Substitutions in a nanobody against a Bacillus adhesin

Target adhesin: MVITESAKQMLTRIIKEQNADGIRFYFAGQGCCGPQLGITLDAPEADDEIKVINGIQVAFDKRILNMTTDVTLDQQGGQLALLGGGDNGCC

Starting nanobody: EVQLVESGGGLVQAGGSLRLFCAASGFKVQYFRMAWLRQAPGKRREWVALIDLALNTQYADSVKDRFTISRDNAKNTVSLQMNSLKPEDTAIYFCARIKRDRPDLWGQGTQVTVSS

Structure prediction before any mutation:
């Protein structure tokens, strides 16, 4: 997965402000076009896979780790945006 | 001090629309997974909708395509647009902040009553 420089700058600020360790990707449920991913600032769970991506600590639920390879985390207009793994409207 | 306050509930006829608001203080809603839940008389509290940091949303099947959760970072609010309301949507609606897949902060709730 990719974290853009603009997203890194925003995440670095948020992580420090919230006294978090990083971000966590979770399984957000089965969408009509396949599994969906979500993001929180929650601490890693015991069974998470932890990686450092562009200087950001990222915890992955092991069930969804292989789903994140094509995902880009970006920032658009001051809002985090998850691209590449998103909903394509097939419902 | 952290707080959630729901508003916008009321009486509406079946087929009508209503918009609920959740105002947060003491924290920024954009940094948390936020949810709406509801509890009808004599029933268990159930998930209605969730929204996360990157605006990913999830909905209960019973409200899918009728309800829309949204977030306004500038106003520090979360909203629930409810369309095509049915009598079975009658409930107290609660806004919640979610940590580790659990609500850790609740509002007092706002009553929604849908008449036939």
């Amino acid at each position: 997965m990719v974290i853009t420089e603009s997203a890194k700058q925003m995440l670095t600020r948020i992580i420090k402000e919230q006294n978090a360790d990083g971000i966590r990707f979770y399984f957000a449920g089965q969408g009509c076009c396949g599994p969906q991913l979500g993001i929180t600032l929650d601490a890693p769970e015991a069974d998470d896979e932890i990686k450092v991506i562009n200087g950001i600590q990222v915890a992955f639920d092991k069930r969804i780790l292989n789903m994140t390879t094509d995902v880009t985390l970006d920032q658009q207009g001051g809002q985090l945006a998850l691209l590449g793994g998103g909903d394509n409207g097939c419902c | 001090e952290v707080q959630l306050v729901e508003s916008g509930g009321g009486l509406v006829q079946a087929g009508g629309s209503l918009r609920l608001f959740c105002a947060a203080s003491g924290f920024k809603v954009q940094y948390f997974r936020m949810a709406w839940l509801r509890q009808a008389p004599g029933k268990r509290r159930e998930w209605v909708a969730l929204i996360d940091l990157a605006l990913n949303t999830q909905y209960a099947d019973s409200v899918k395509d009728r309800f829309t959760i949204s977030r306004d970072n500038a106003k520090n609010t979360v909203s629930l647009q409810m369309n095509s309301l049915k009598p079975e949507d009658t409930a107290i609606y609660f806004c919640a902040r979610i940590k580790r897949d659990r609500p850790d902060l609740w509002g007092q709730g706002t009553q929604v009553t849908v008449s036939s």

The site comprised adhesin strands carrying Tyr26, Ala28, Leu37 to Thr40 and Gln79 to Leu82, a helix carrying Ile14, Glu17 and Gln18, and an acidic loop from Leu41 to Glu45. The nanobody's CDR2 lay on the strands, CDR1 reached the helix, and CDR3 met the loop. Numbering is sequential, not by an antibody scheme. All structures and binding changes here were computed rather than measured.

The first variant, Y31H/D52E/L53T/L55I, greatly underperformed the starting design in silico. Originally, binder Tyr31 rested on the target helix, Asp52 hydrogen-bonded to the target's Tyr26 and Ile39 backbone, and the two leucines covered target Thr40, Leu41 and Gln79. The variant could not be placed reliably, so the cause remained unclear.

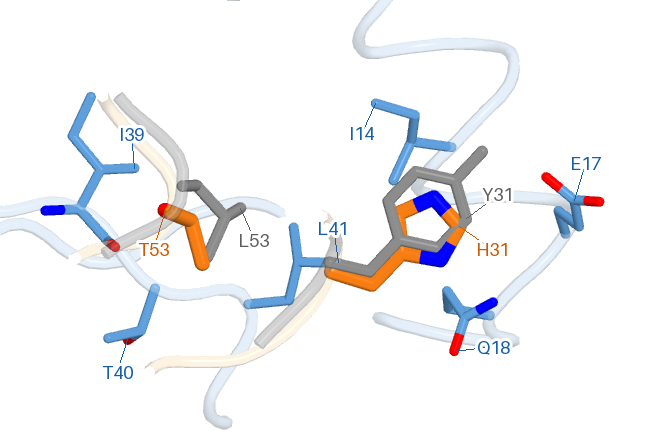
L53T and Y31H are overlaid on the earlier pose, old side chains gray and new orange, with target Ile14, Glu17, Gln18 and Ile39 to Leu41 in blue. These views use one predicted model apiece and draw its polar contacts as dashes; the text goes by what most predictions agree on, which may be fewer bonds.

Y31H alone was predicted to be neutral and was not kept. The smaller ring still touched target Ile14 but gave up tyrosine's packing on Gln18 and hydrogen bond to Glu17, suggesting that those contacts were dispensable.

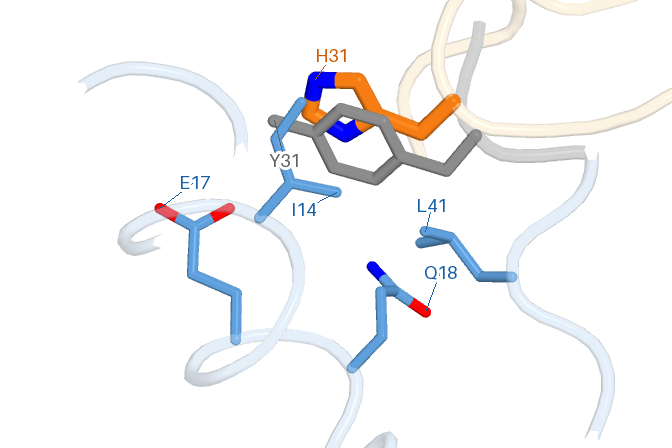
Y31H is shown with target Ile14, Glu17, Gln18 and Leu41.

With K28L/L55F/N56G, predicted binding was far weaker. Binder Lys28 had made no lasting contact, whereas Leu55 had leaned on target Gln79 and binder Asn56 had hydrogen-bonded to the target's Leu37 backbone. No dependable pose emerged, though a bulky ring beside a flexible glycine may have unsettled CDR2.

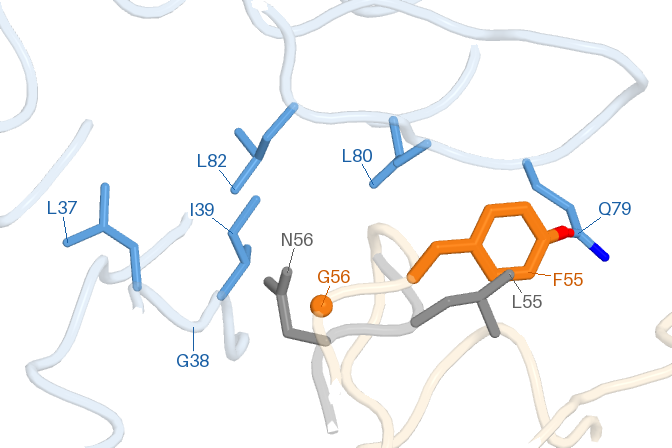
N56G and L55F appear beside target Leu37 to Ile39, Gln79, Leu80 and Leu82.

N56Q outperformed the starting design in silico and became the working design. Glutamine traded the hydrogen bond to target Leu37 for packing on Gly38 and Leu82, while binder Asp52 gained packing on target Ile39. The extra methylene probably helped the side chain lie across this largely nonpolar patch.

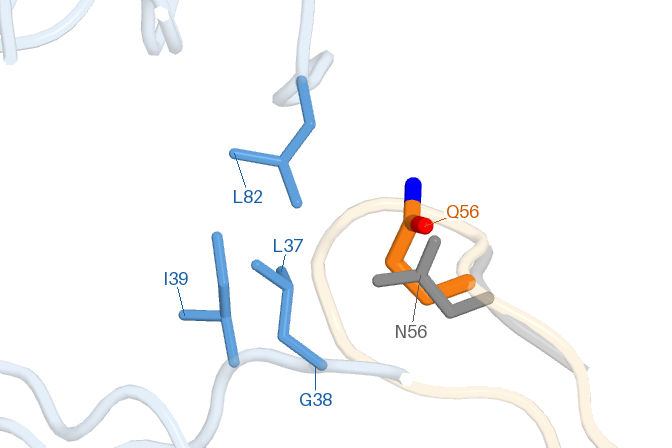
N56Q is shown against target Leu37, Gly38, Ile39 and Leu82.

Q30M/Y31H/K99W/R100Q was computed to be favorable, and all four substitutions were carried forward. Binder Met30 grazed target Met10 and Gly78, where glutamine had made no steady contact. His31 kept tyrosine's helix packing and added a hydrogen bond to target Gln18. In CDR3, Trp99 lay on target Leu41, whereas lysine had only brushed Asp42. Gln100 retained arginine's backbone hydrogen bond to target Asp42, packed against that residue and bonded to the Ala43 backbone. Binder Arg33 also gained a salt bridge with target Asp42, while binder Asp52 stopped packing on target Tyr26. A closer fit to the loop plausibly contributed, but no single substitution could be credited.

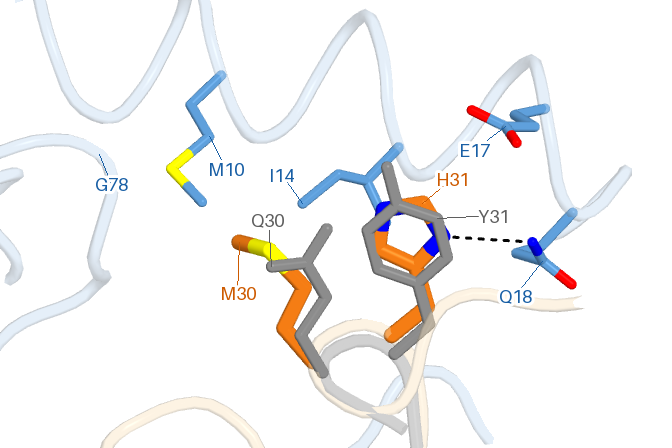
Y31H and Q30M appear with target Met10, Ile14, Glu17, Gln18 and Gly78.

D101N left predicted binding essentially unchanged and was set aside. The amide preserved the backbone hydrogen bond to target Asp42 and removed a negative charge near Asp42 and Glu45, a relief that apparently mattered little alone.

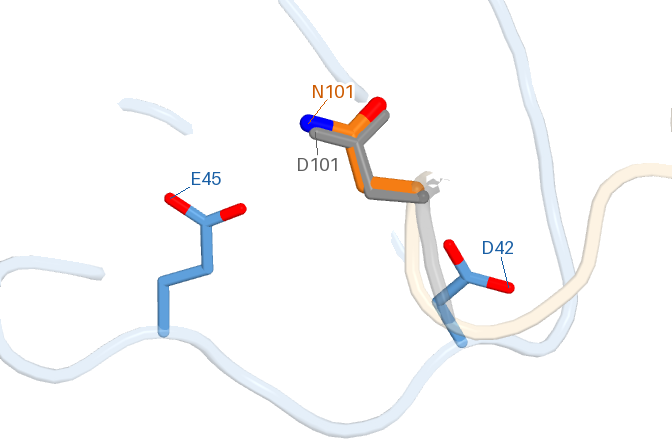
D101N is shown near target Asp42 and Glu45.

L53I was also neutral in silico and was not adopted. Both isomers nestled against target Ile39, Thr40, Leu41 and Leu80 and made a backbone hydrogen bond to Gln79, so this hydrophobic patch seemed to accept either shape.

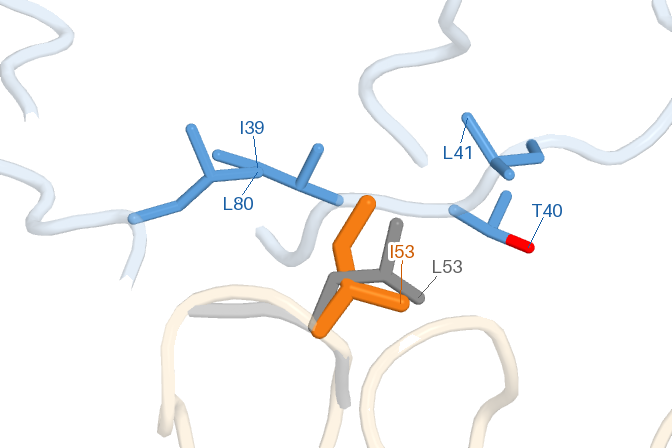
L53I sits among target Ile39, Thr40, Leu41 and Leu80.

D52L/L55N/Q100R was predicted to be strongly deleterious and gave no trustworthy pose. Leucine could not reproduce the side-chain hydrogen bond from binder Asp52 to the target's Ile39 backbone, and Asn55 offered target Gln79 less nonpolar surface. Arg100 had been compatible with earlier poses, which made the CDR2 changes the likelier cause.

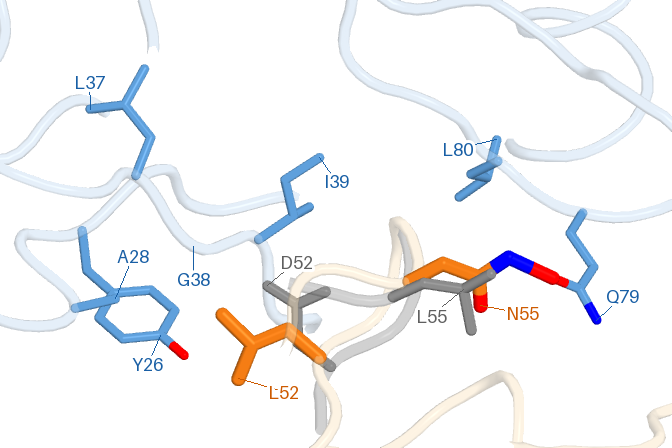
D52L and L55N appear with target Tyr26, Ala28, Leu37 to Ile39, Gln79 and Leu80.

M34I made no appreciable difference to predicted binding and was dropped. Neither side chain at this CDR1 position consistently reached the adhesin.

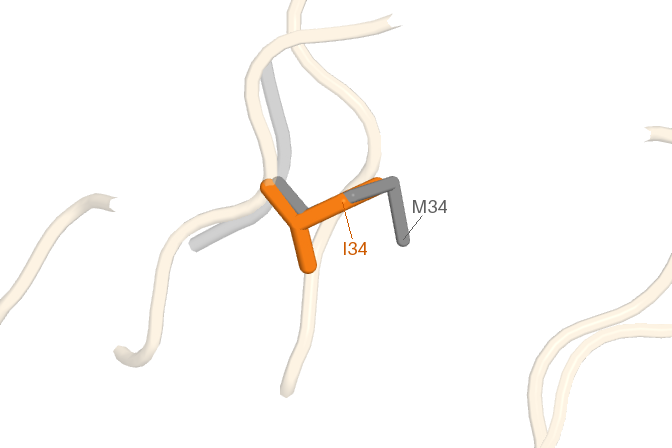
M34I is shown with no target residue close enough to draw.

For K28P/L53I/D101N, predicted binding was stronger, and this became the working design. Unlike lysine, binder Pro28 lightly touched target Glu17 and Gln18. Binder Ile53 and Asn101 kept their predecessors' packing and hydrogen bonds, and Ala54 shifted from target Leu82 to Ile39. Since L53I and D101N had each been neutral, proline may have helped by stiffening CDR1, or small effects may have added up; K28P was never tried alone.

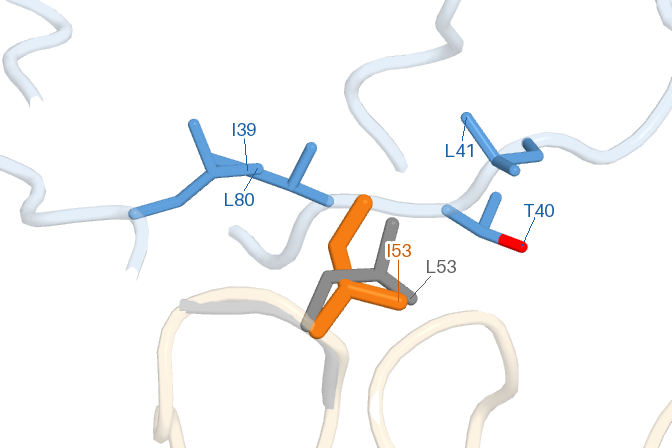
L53I is drawn with target Ile39 to Leu41 and Leu80.

Q100I was computed to be highly unfavorable. Glutamine had engaged target Asp42 and the Ala43 backbone, whereas the isoleucine variant had no reliable placement. A nonpolar side chain that branches next to the backbone probably fitted this polar loop poorly.

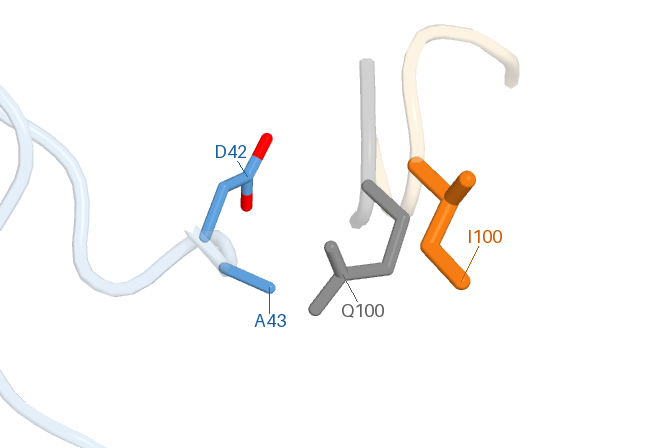
Q100I is overlaid on the earlier pose beside target Asp42 and Ala43.

R33Y/L50S/Q100Y/N101H underperformed the working design by a wide margin in silico. Binder Tyr33 still lay on target Tyr26 and Thr40 but could not form arginine's salt bridge with Asp42. Ser50 lost a glancing contact with target Tyr26, and binder Gln58 lost its hydrogen bond to the target's Ala28 backbone. Tyr100 kept the backbone bond to target Asp42, while His101 took over the bond to target Ala43 and added one to Glu45. These additions apparently could not offset the losses.

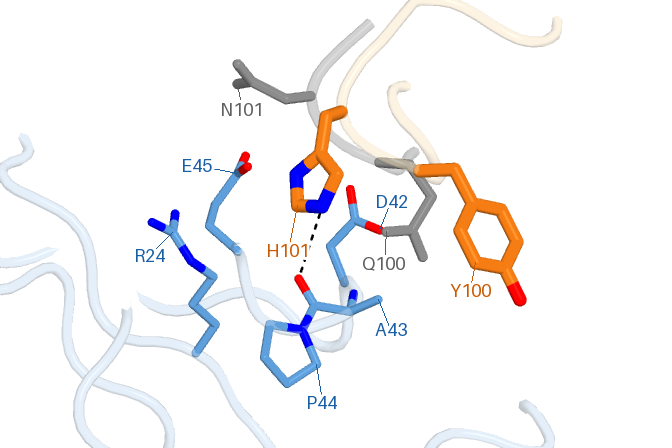
N101H and Q100Y appear with target Arg24 and Asp42 to Glu45.

Predicted binding was much weaker for A54F/T57Q/N101Y. Binder Phe54 extended beyond alanine's contacts to target Leu11, Leu73, Ala81 and Leu82, and Tyr101 added hydrogen bonds to target Arg24 and Ala43. Gln57 lost threonine's light touch on target Gln36, and binder His31 rearranged on the helix, losing packing on target Glu17 and Gln18. The larger rings may have displaced the nanobody, but the contacts did not clearly explain so large a decline.

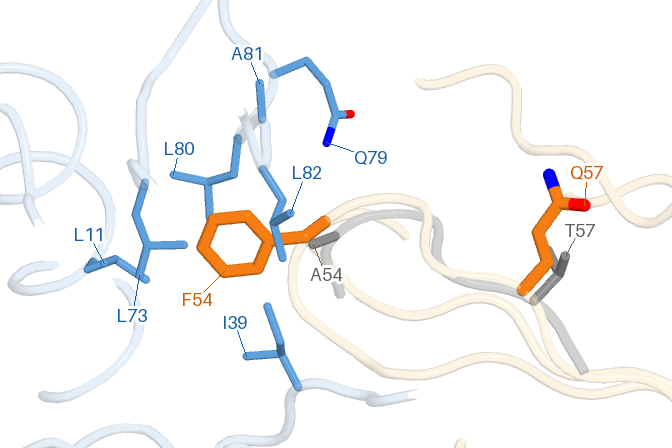
A54F and T57Q are shown with target Leu11, Ile39, Leu73 and Gln79 to Leu82.

A54S/L55I/T57L was predicted to be deleterious. Binder Ser54 exchanged target Leu80 for Leu82, Ile55 stayed on target Gln79, and Leu57 made no stable contact. Binder Asp52 lost its packing on target Ile39, and Gln58 its bond to target Ala28. Those losses, or a hydroxyl among hydrophobic side chains, could have been responsible.

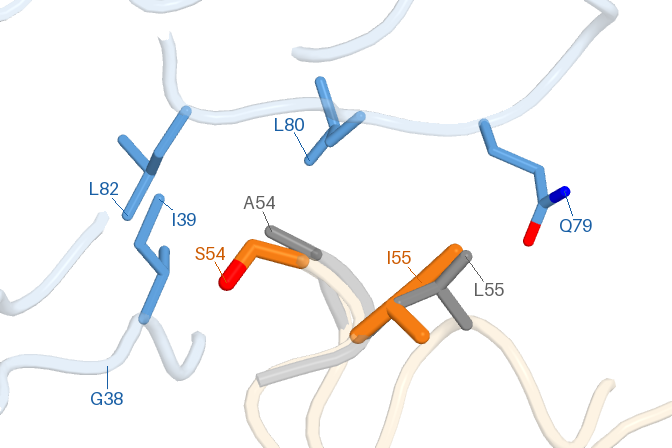
A54S and L55I appear beside target Gly38, Ile39, Gln79, Leu80 and Leu82.

F32Y/D52Y/Q58F/W99F was computed to be unfavorable. Binder Tyr32 added a hydrogen bond to target Gln18, but Phe99 no longer reached target Leu41. Binder Tyr52 and Phe58 spread over the strands at the expense of side-chain hydrogen bonds to target Tyr26, Ile39 and Ala28. Aromatic packing seemed an inadequate replacement, even with a new backbone bond between binder Ile53 and target Ile39.

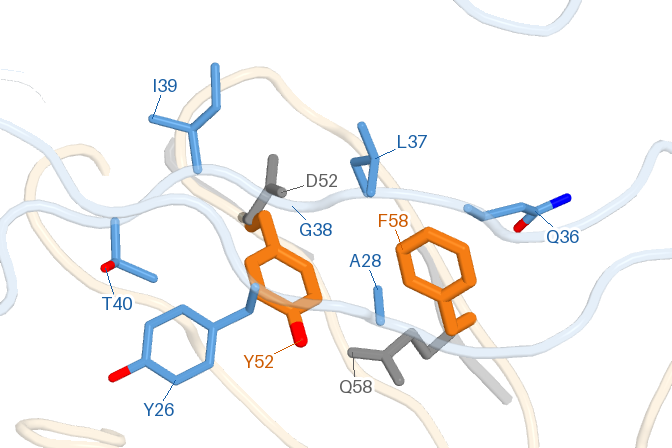
D52Y and Q58F are shown with target Tyr26, Ala28 and Gln36 to Thr40.

F32T/L50I/L55V/T57I underperformed in silico. Binder Thr32 lost phenylalanine's packing on target Gln18, and Ile50 no longer brushed target Tyr26, while binder Val55 and Ile57 kept the earlier contacts. Binder Arg33 also left target Thr40, and Gln58 lost its bond to target Ala28, suggesting that the changes disturbed their neighbors.

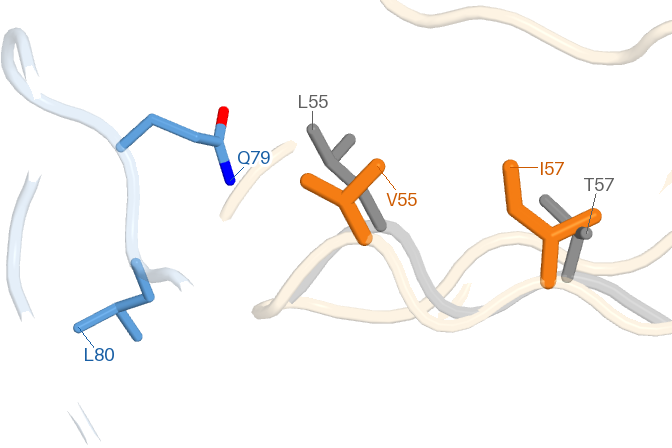
L55V and T57I appear with target Gln79 and Leu80.

The best design overall was therefore K28P/Q30M/Y31H/L53I/N56Q/K99W/R100Q/D101N, with a confidently modelled interface and far stronger predicted binding than the starting nanobody.

Final nanobody: EVQLVESGGGLVQAGGSLRLFCAASGFPVMHFRMAWLRQAPGKRREWVALIDIALQTQYADSVKDRFTISRDNAKNTVSLQMNSLKPEDTAIYFCARIWQNRPDLWGQGTQVTVSS

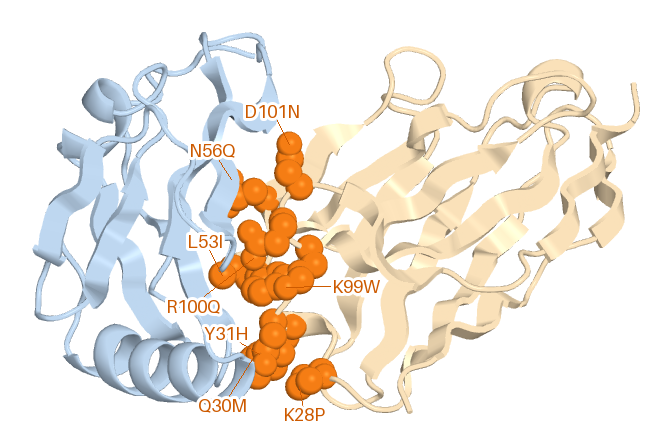
The final complex shows the target in pale blue and the binder in pale orange, with substituted side chains as orange spheres.

On the target's strands, the predictions favored a CDR2 that combined hydrogen bonding with compact packing: Asp52 for target Tyr26 and the Ile39 backbone, isoleucine or leucine at 53, a small alanine at 54, and Gln56 across target Gly38 and Leu82. Binder Leu55 and framework Arg71 and Asn73 held target Gln79. Every variant that changed Leu55, or lost the bond from Gln58 to target Ala28, underperformed in silico, although each carried several substitutions.

At the helix, the favored binder presented the rings of His31 and Phe32, with Pro28 nearby. At the acidic loop, it used positive Arg33 against target Asp42, broad Trp99 over target Leu41, and the neutral amides Gln100 and Asn101. Isoleucine at binder position 100 was the clearest thing to avoid. Combined substitutions also argued against replacing binder Arg33 or Asp52 and against adding aromatic bulk to CDR2, where extra contacts did not bring stronger predicted binding.